Edits to an antibody Fv against a staphylococcal DUF1542 protein

The target was the DUF1542 domain-containing protein of Staphylococcus aureus.

Target sequence: KATSNQDVSQVQTAGNQAIEQVHANEIPKAKIDANKDVDKQVQALIDEIDQNPNLTDKEKQALKDRINQILQQGHNDINNAMTKEEIEQAKERLAQALQDIKDLVKAKEDAKNAIKALANAK

Starting design: VH: QVQLVQSGAEVKKPGASVKVSCKGSGYLSILLIIHWVRQAPGQRLEWIGEIILNNGKTKYNQKFKGRVTLTVDISASTAYMELSSLRSEDTAVYYCARTDFNSSMGPDIWGQGTLVTVSS VL: DVVMTQSPLSLPVTPGEPASISCRSSQSLLYSDGNNYLNWYLQKPGQSPQLLIYGASNRASGVPDRFSGSGSGTDFTLKISRVEAEDVGVYYCMQSLQTPYTFGQGTKVEIK

Modelled complex:
Amino acid sequence: KATSNQDVSQVQTAGNQAIEQVHANEIPKAKIDANKDVDKQVQALIDEIDQNPNLTDKEKQALKDRINQILQQGHNDINNAMTKEEIEQAKERLAQALQDIKDLVKAKEDAKNAIKALANAK
Amino acid sequence: QVQLVQSGAEVKKPGASVKVSCKGSGYLSILLIIHWVRQAPGQRLEWIGEIILNNGKTKYNQKFKGRVTLTVDISASTAYMELSSLRSEDTAVYYCARTDFNSSMGPDIWGQGTLVTVSS
Amino acid sequence: DVVMTQSPLSLPVTPGEPASISCRSSQSLLYSDGNNYLNWYLQKPGQSPQLLIYGASNRASGVPDRFSGSGSGTDFTLKISRVEAEDVGVYYCMQSLQTPYTFGQGTKVEIK
């Protein structure tokens, strides 16, 4: 049996190719799952904004337009990812961008409540 | 970017039904609205209805009341329009198109269109 | 239903010259969020409609800056500052404020 360095190298190469193929097949499912997950997060935030009595129609629409941009960027990042790590990084960037929106809404509410408190103290 | 690919041309007799499919080239987000629009030869574009992918809720142009059904299969990334009780005046190119949820834009991505011919 | 009326319905143009298309709605398209829900589409021969302008004046992604929209409420205008051969086709205005969404009759732009 001719077990040379070439034979061992060919077996290692074939094994590496099979591993790469398995990972390539796992990535499309991981992208689908990640896209569904980010959709759920965005929907929850949109619902929260729509039900917020402290926001005007103009403020709600402006926030939703910005959230739609964040979602489109998140979908693009996930779809362009080549590894599971890149997918998770895309999800983290989106989650942070959504948290920034939540922080902005909180700041708007706090400012409006401060104005109300000032007016009532008069 | 998602593209919308529609099923092929159909030839139908009056009284029959047609079901046109509209498949996304990738993930079809539940945060989209899919619209259906038709264009009879030499006529303006005519909105048929929409389906909100999140909850499956539909709105229909009353002109088509009772004859049109919009559905979606999220797992297949495919939306469907079924038009029943076909008449010769239903001969048209049927388009699917999408808008983002709560977008201030009209539909921005359109399928290639599906010719439906209704003849005896 | 909101009725959308375009003029002219036919617009022969010479390349390099400007073109202007008018659209009037039977009801105001200005909503409480400050947006006009008026869109402009181009349907090139044999193609699907392509969004050009939304919100009366915002260019869609990838649309050349020779296209501009203006107007508010019920009166809207699409302008092409310098018509090119690729701009031929039928232009539609469309309201997306209330269902059923409705289109204008179309304006056929062609090179003369």

All structures and outcomes here came from computational prediction, and none was measured in a laboratory.

The first trial made the edit VH Y27→L (numbering is sequential along each chain). The tyrosine had rested against target N35, K36 and D39 and hydrogen-bonded to D39. The variant ranked worse than the starting design, which remained the baseline, and it could not be placed reliably on the target. Leucine lacks both the ring and the hydroxyl, and either loss may have mattered.

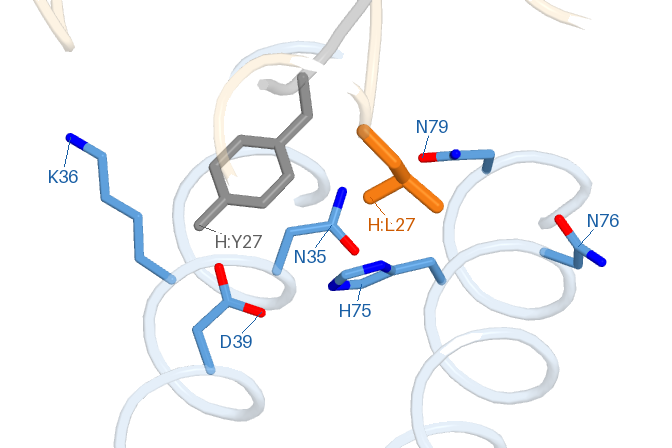
VH Y27→L is overlaid on the baseline pose near target N35, K36 and D39, with the old side chain gray, the new one orange and target residues blue. These views use one predicted model apiece and draw its polar contacts as dashes; the text follows the consensus of the predictions, so the two can differ.

Trial 2 combined VH Y27→Q + S29→F + L31→F. All three original residues had touched target D39, Y27 and S29 through hydrogen bonds, and L31 had also reached target V42, Q43 and L71. The combination was predicted to be harmful. Its pose was uncertain, perhaps because the hydrogen bonding around D39 was disturbed, but no single edit could be blamed.

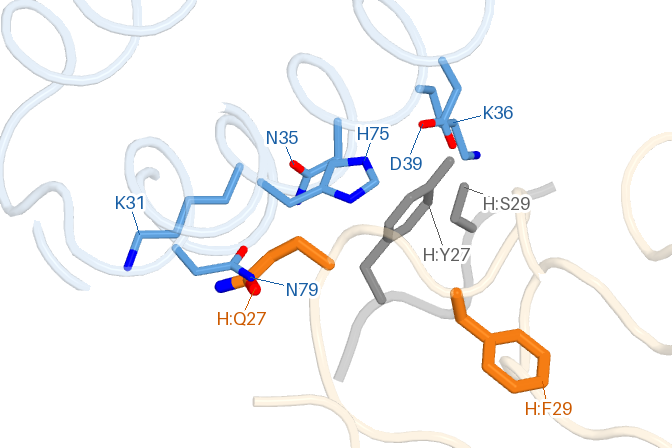
VH Y27→Q + S29→F are overlaid on the baseline pose near target N35, K36 and D39.

Trial 3 introduced VH I30→P + VH F101→V + VL Y31→H. I30 had met target D39 through packing and a backbone hydrogen bond, F101 had lain against target I46, and VL Y31 had made no lasting contact. This design ranked better and became the baseline. P30 only grazed D39, V101 grazed target N68, and H31 still had no steady partner. The pose shifted, bringing VH Y27, R98 and D100 against target H75, Q72 and N68 respectively, while Y27 left target K36 and VH L31 left target V42 and Q43. The gain may have come from this repositioning, though no edit was isolated.

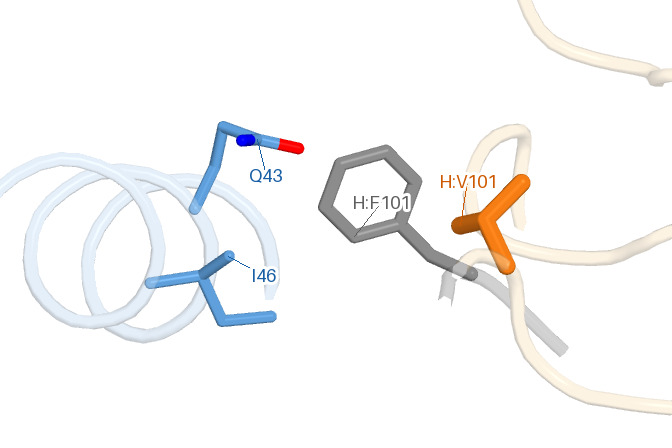
VH F101→V is shown with target Q43 and I46.

In trial 4, VH N102→G replaced a residue whose backbone hydrogen-bonded to target Q61. The result ranked worse, with no dependable pose. Glycine can make the same backbone bond, so the cost probably lay in a more flexible loop or the missing side chain.

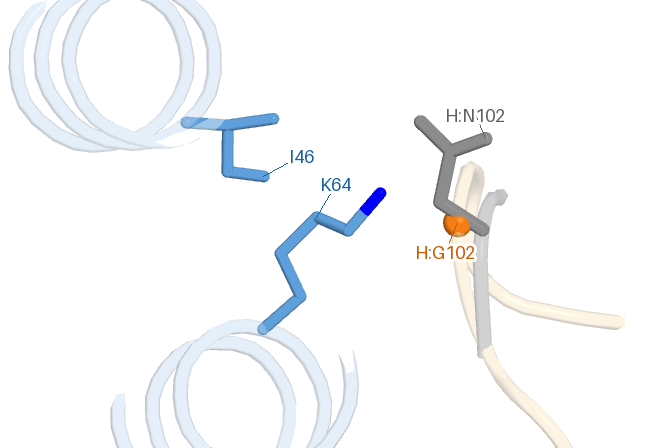
VH N102→G is shown with target I46 and K64.

Trial 5 tested VH S104→K. The serine had touched target Q61 and hydrogen-bonded to target D65 through both backbone and side chain. The edit was predicted to be very harmful, and the placement became uncertain. Although lysine could in principle pair with D65, it may have been too long for a spot where serine sat close to the helix.

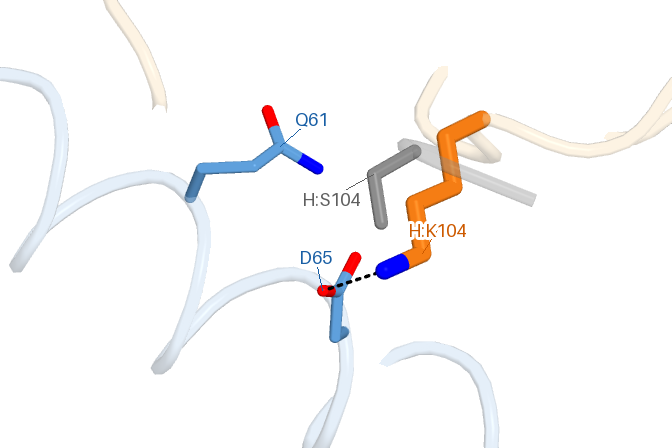
VH S104→K is shown with target Q61 and D65.

Trial 6 joined VH L31→I + VH R98→Y + VL Y37→H. L31 had contacted target D39, R98 had leaned on target Q72, and Y37 had brushed target Q61. The variant ranked far worse. Without a trustworthy pose, the effects of altered branching, lost charge and a smaller ring could not be separated.

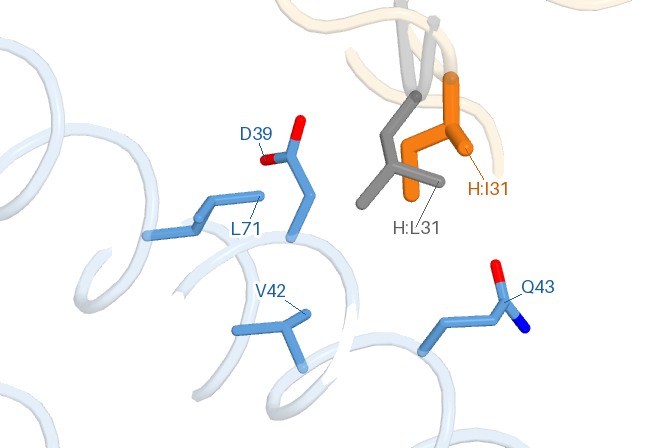
VH L31→I is overlaid on the baseline pose near target D39, V42, Q43 and L71.

Trial 7 reversed a charge with VL D33→K, where the aspartate had sat against target D57 and Q61. The prediction was that this did harm. Lysine kept both contacts and added a hydrogen bond to Q61, so the contacts did not explain the result. A positive charge beside acidic D57 was no guarantee of improvement.

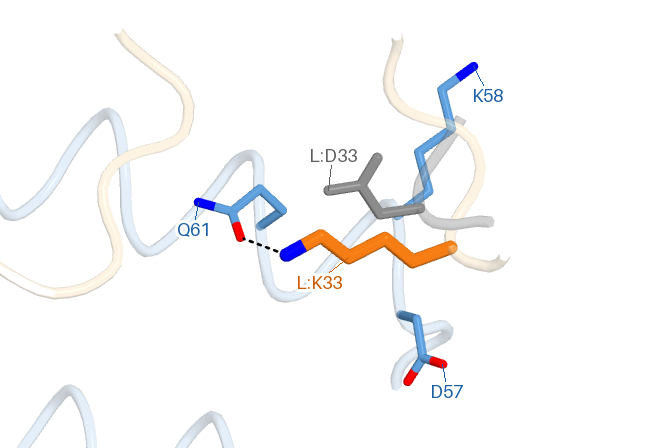
VL D33→K is shown with target D57, K58 and Q61.

Trial 8 paired VH S103→D + S104→K. S103 had lightly touched target Q61, D65 and N68, and S104 had contacted Q61 and bonded to D65. The pair ranked far worse and gave no clear pose. Aspartate might have repelled D65, but the lysine alone had already been very harmful.

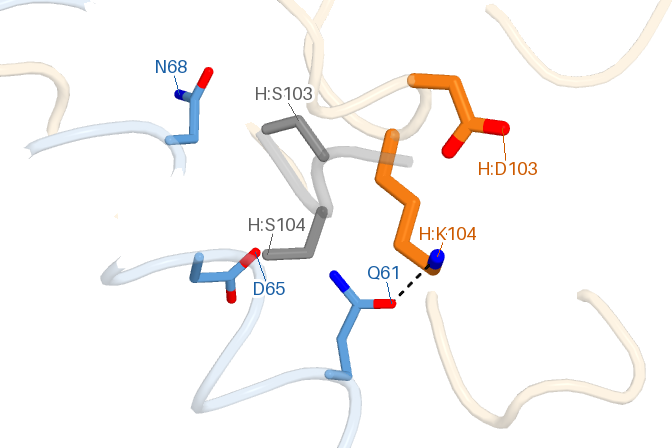
VH S103→D + S104→K are shown with target Q61, D65 and N68.

The edits in trial 9 were VH Y27→T + L31→Y. Y27 had spanned target N35, D39 and H75, hydrogen-bonding to D39, which L31 also touched. Together the edits were predicted to be very harmful, leaving the pose unresolved. Threonine may have been too short at one position, or tyrosine too bulky at the other.

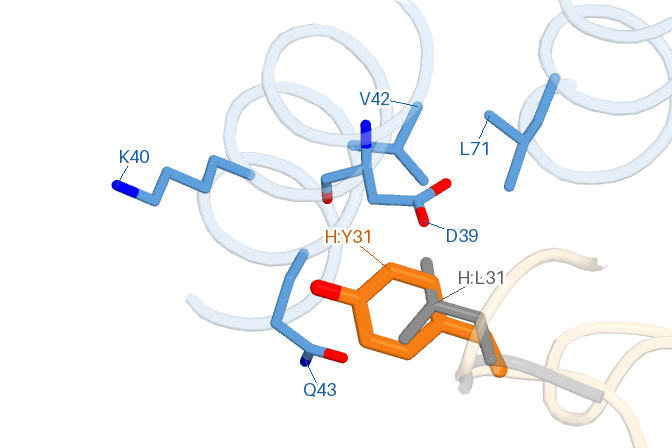
VH L31→Y is overlaid on the baseline pose near target D39, K40, V42 and Q43.

Trial 10 made the edit VH P30→K at a residue in only glancing contact with target D39. It ranked far worse, and the binder had no settled position. With so little direct contact to lose, a change in loop shape or a poor fit for the long, charged side chain seemed likely.

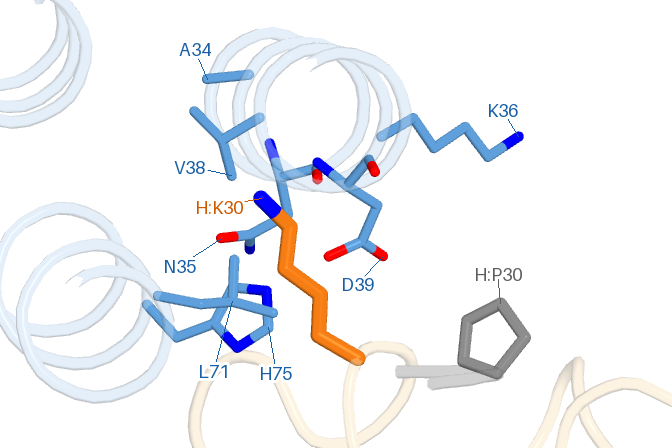
VH P30→K is overlaid on the baseline pose near target N35, K36 and D39.

Trial 11 combined VH P30→I + D100→I. The proline had skimmed target D39, and the aspartate had rested on target N68. The pair was predicted to be helpful and was carried forward. The restored I30 lay against D39, and I100 against N68 and target Q72. VH Y27 regained target K36, and VH L31 regained target V42 and Q43, although VH R98 and D108 gave up some contact with Q72, as did VH S104 with target Q61. Fuller packing around D39 may have outweighed those losses, but either edit could have been responsible.

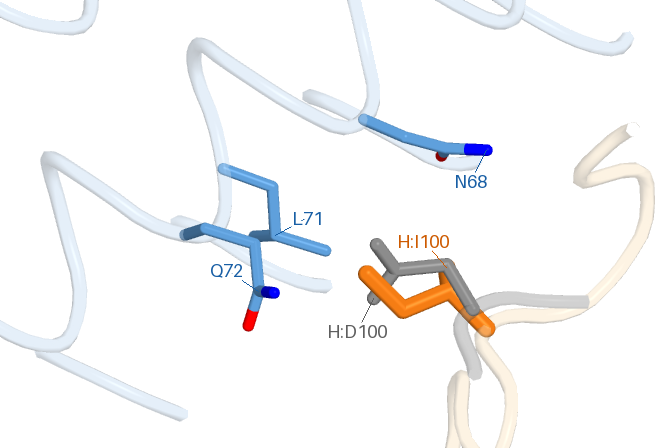
VH D100→I is shown with target N68, L71 and Q72.

Trial 12 brought together VH S29→M + R98→L + S103→K. S29 had hydrogen-bonded to target D39 and R98 to target Q72, while S103 had lain loosely by target Q61, D65 and N68. The design ranked far worse and could not be positioned with confidence. Neither methionine nor leucine could supply the former side-chain bonds, a plausible cost, though each edit's share was unknown.

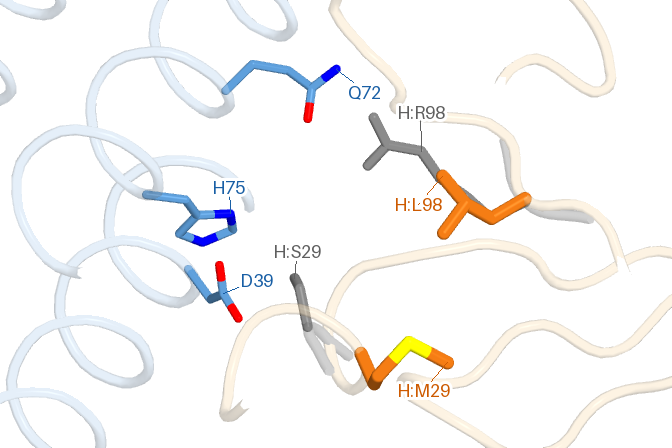
VH S29→M + R98→L are overlaid on the baseline pose near target D39, Q72 and H75.

Trial 13 changed only the serine that bonded to target D39, with VH S29→D. This was predicted to be very harmful, and no reliable pose emerged. The likely reason was that a hydrogen-bond donor had given way to a negative charge facing another carboxylate.

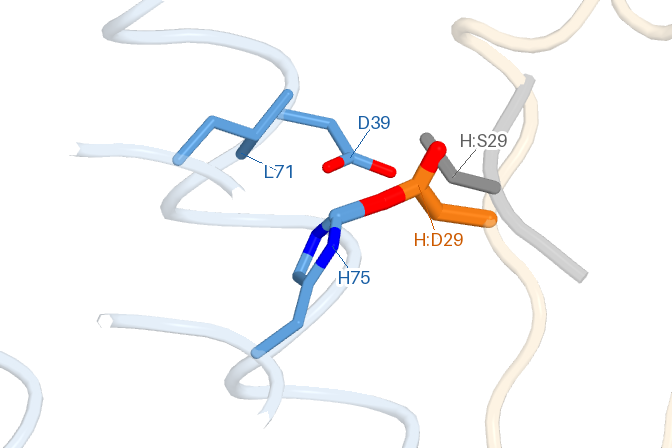
VH S29→D is shown with target D39, L71 and H75.

In trial 14, VH S29→N replaced the same partner of target D39 with a neutral amide. It too ranked far worse, with an uncertain pose. Asparagine can donate hydrogen bonds, so charge repulsion could not explain both results. The site probably depended on serine's small size and the exact reach of its hydroxyl.

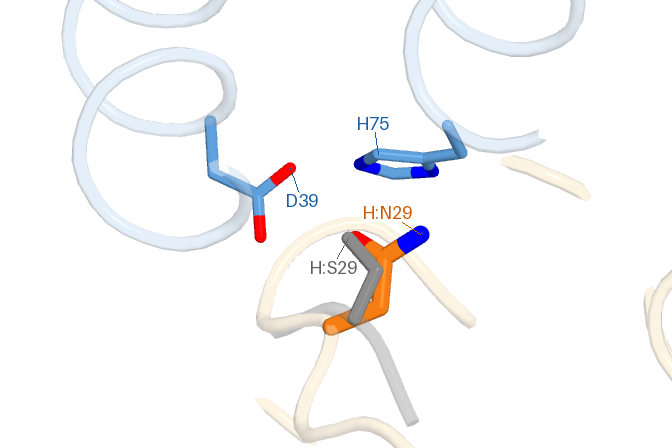
VH S29→N is shown with target D39 and H75.

Trial 15 tested VH N102→L. The asparagine had touched target K64 and bonded through its backbone to target Q61. The variant ranked better and became the baseline. Leucine kept the backbone bond and nestled among target I46, K64, I67 and N68, probably covering a partly nonpolar patch better than asparagine or glycine could. VH I30 gained packing with target K40, and VL S32 with target D57. VH I100 loosened from N68, and VH S104 lost its bonds to target D65, which suggested that the earlier S104→K penalty involved more than lost hydrogen bonds.

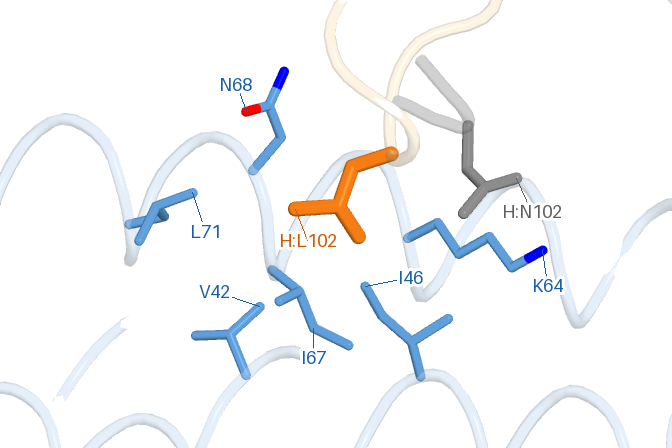
VH N102→L is shown with target V42, I46, K64, I67 and N68.

Trial 16 made the edit VH I100→T, where the isoleucine now only brushed target N68 and Q72. The edit was predicted to be helpful and was kept. Threonine had no consistent target contact, but VH L102 extended its packing to target V42, while VH L31 lost target L71. A smaller, uncharged polar residue may have suited this marginal position and let the loop settle.

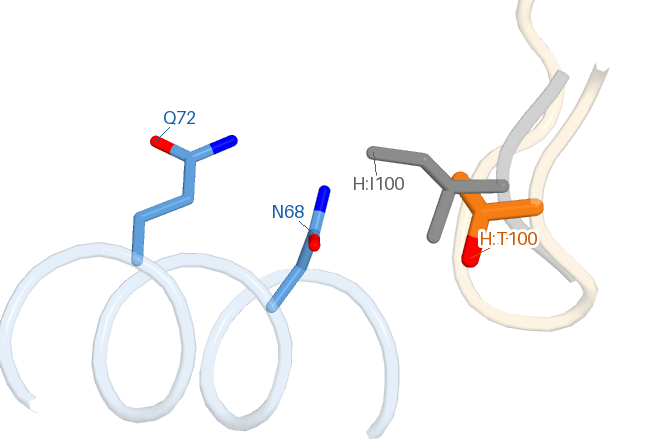
VH I100→T is shown with target N68 and Q72.

Trial 17 combined VH Y27→D + VH L102→Y + VL D33→I. Y27 had lain along target N35 and K36, hydrogen-bonding to the N35 backbone and to target D39. L102 had occupied the patch around target I46 and I67, and D33 had touched target D57 and Q61. The variant ranked far worse. In a shifted pose, Y102 and I33 kept their predecessors' contacts, whereas D27 only skimmed target I32 and K36. VH I30 and N54 lost packing on the target's D39 helix, while VH T100 and S103 gained hydrogen bonds to target N68 and D65 respectively. The pattern pointed toward the loss of Y27, though this trial did not isolate it.

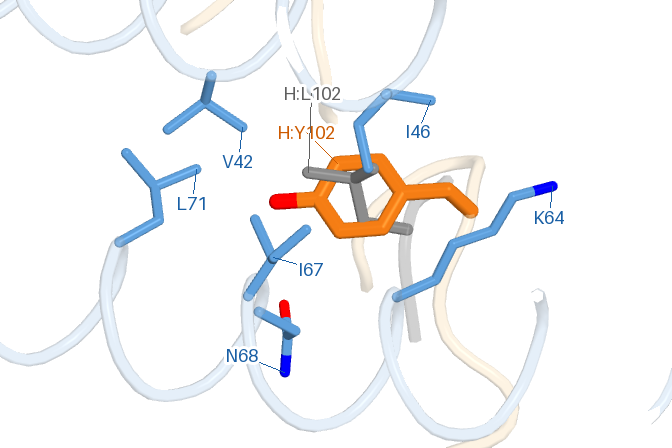
VH L102→Y is shown near target V42, I46, K64 and I67, with the baseline binder laid onto the new pose.

The best design overall came from trial 16. It differed from the start by VH I30's neighbouring loop edits, VH D100→T + F101→V + N102→L, and by VL Y31→H. It ranked far better than the start, and its interface was predicted with confidence.

Final design: VH: QVQLVQSGAEVKKPGASVKVSCKGSGYLSILLIIHWVRQAPGQRLEWIGEIILNNGKTKYNQKFKGRVTLTVDISASTAYMELSSLRSEDTAVYYCARTTVLSSMGPDIWGQGTLVTVSS VL: DVVMTQSPLSLPVTPGEPASISCRSSQSLLHSDGNNYLNWYLQKPGQSPQLLIYGASNRASGVPDRFSGSGSGTDFTLKISRVEAEDVGVYYCMQSLQTPYTFGQGTKVEIK

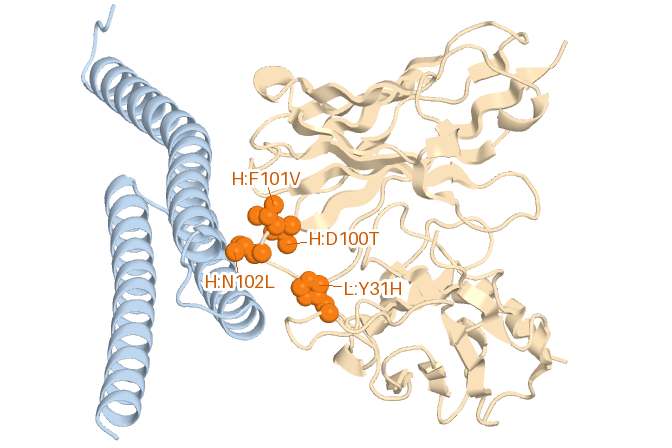
The whole final complex is shown with the target pale blue, the binder pale orange and the side chains that differ from the start as orange spheres.

The predictions favored a binder that held this helical surface at two main places. Around target D39, they preferred a tyrosine at VH 27 for packing and hydrogen bonding, and a small serine hydroxyl at VH 29. Aliphatic VH I30 and L31 covered target D39, K40, V42 and Q43, although L31 was never edited alone. At the patch formed by target V42, I46, K64, I67 and N68, they favored a nonpolar leucine at VH 102, its backbone bonded to target Q61, with threonine preferred over isoleucine nearby at VH 100. VL S32 and D33 completed the interface at target D57 and Q61.

The edits to avoid, by these predictions, were replacements of VH Y27 or S29, even with the seemingly mild asparagine at 29, along with glycine at VH 102. Lysine was also disfavored at VH 30, VH 104 and VL 33, although each lay beside a target aspartate. On this surface, side-chain fit and hydrogen-bond geometry appeared to count for more than simple pairing of opposite charges.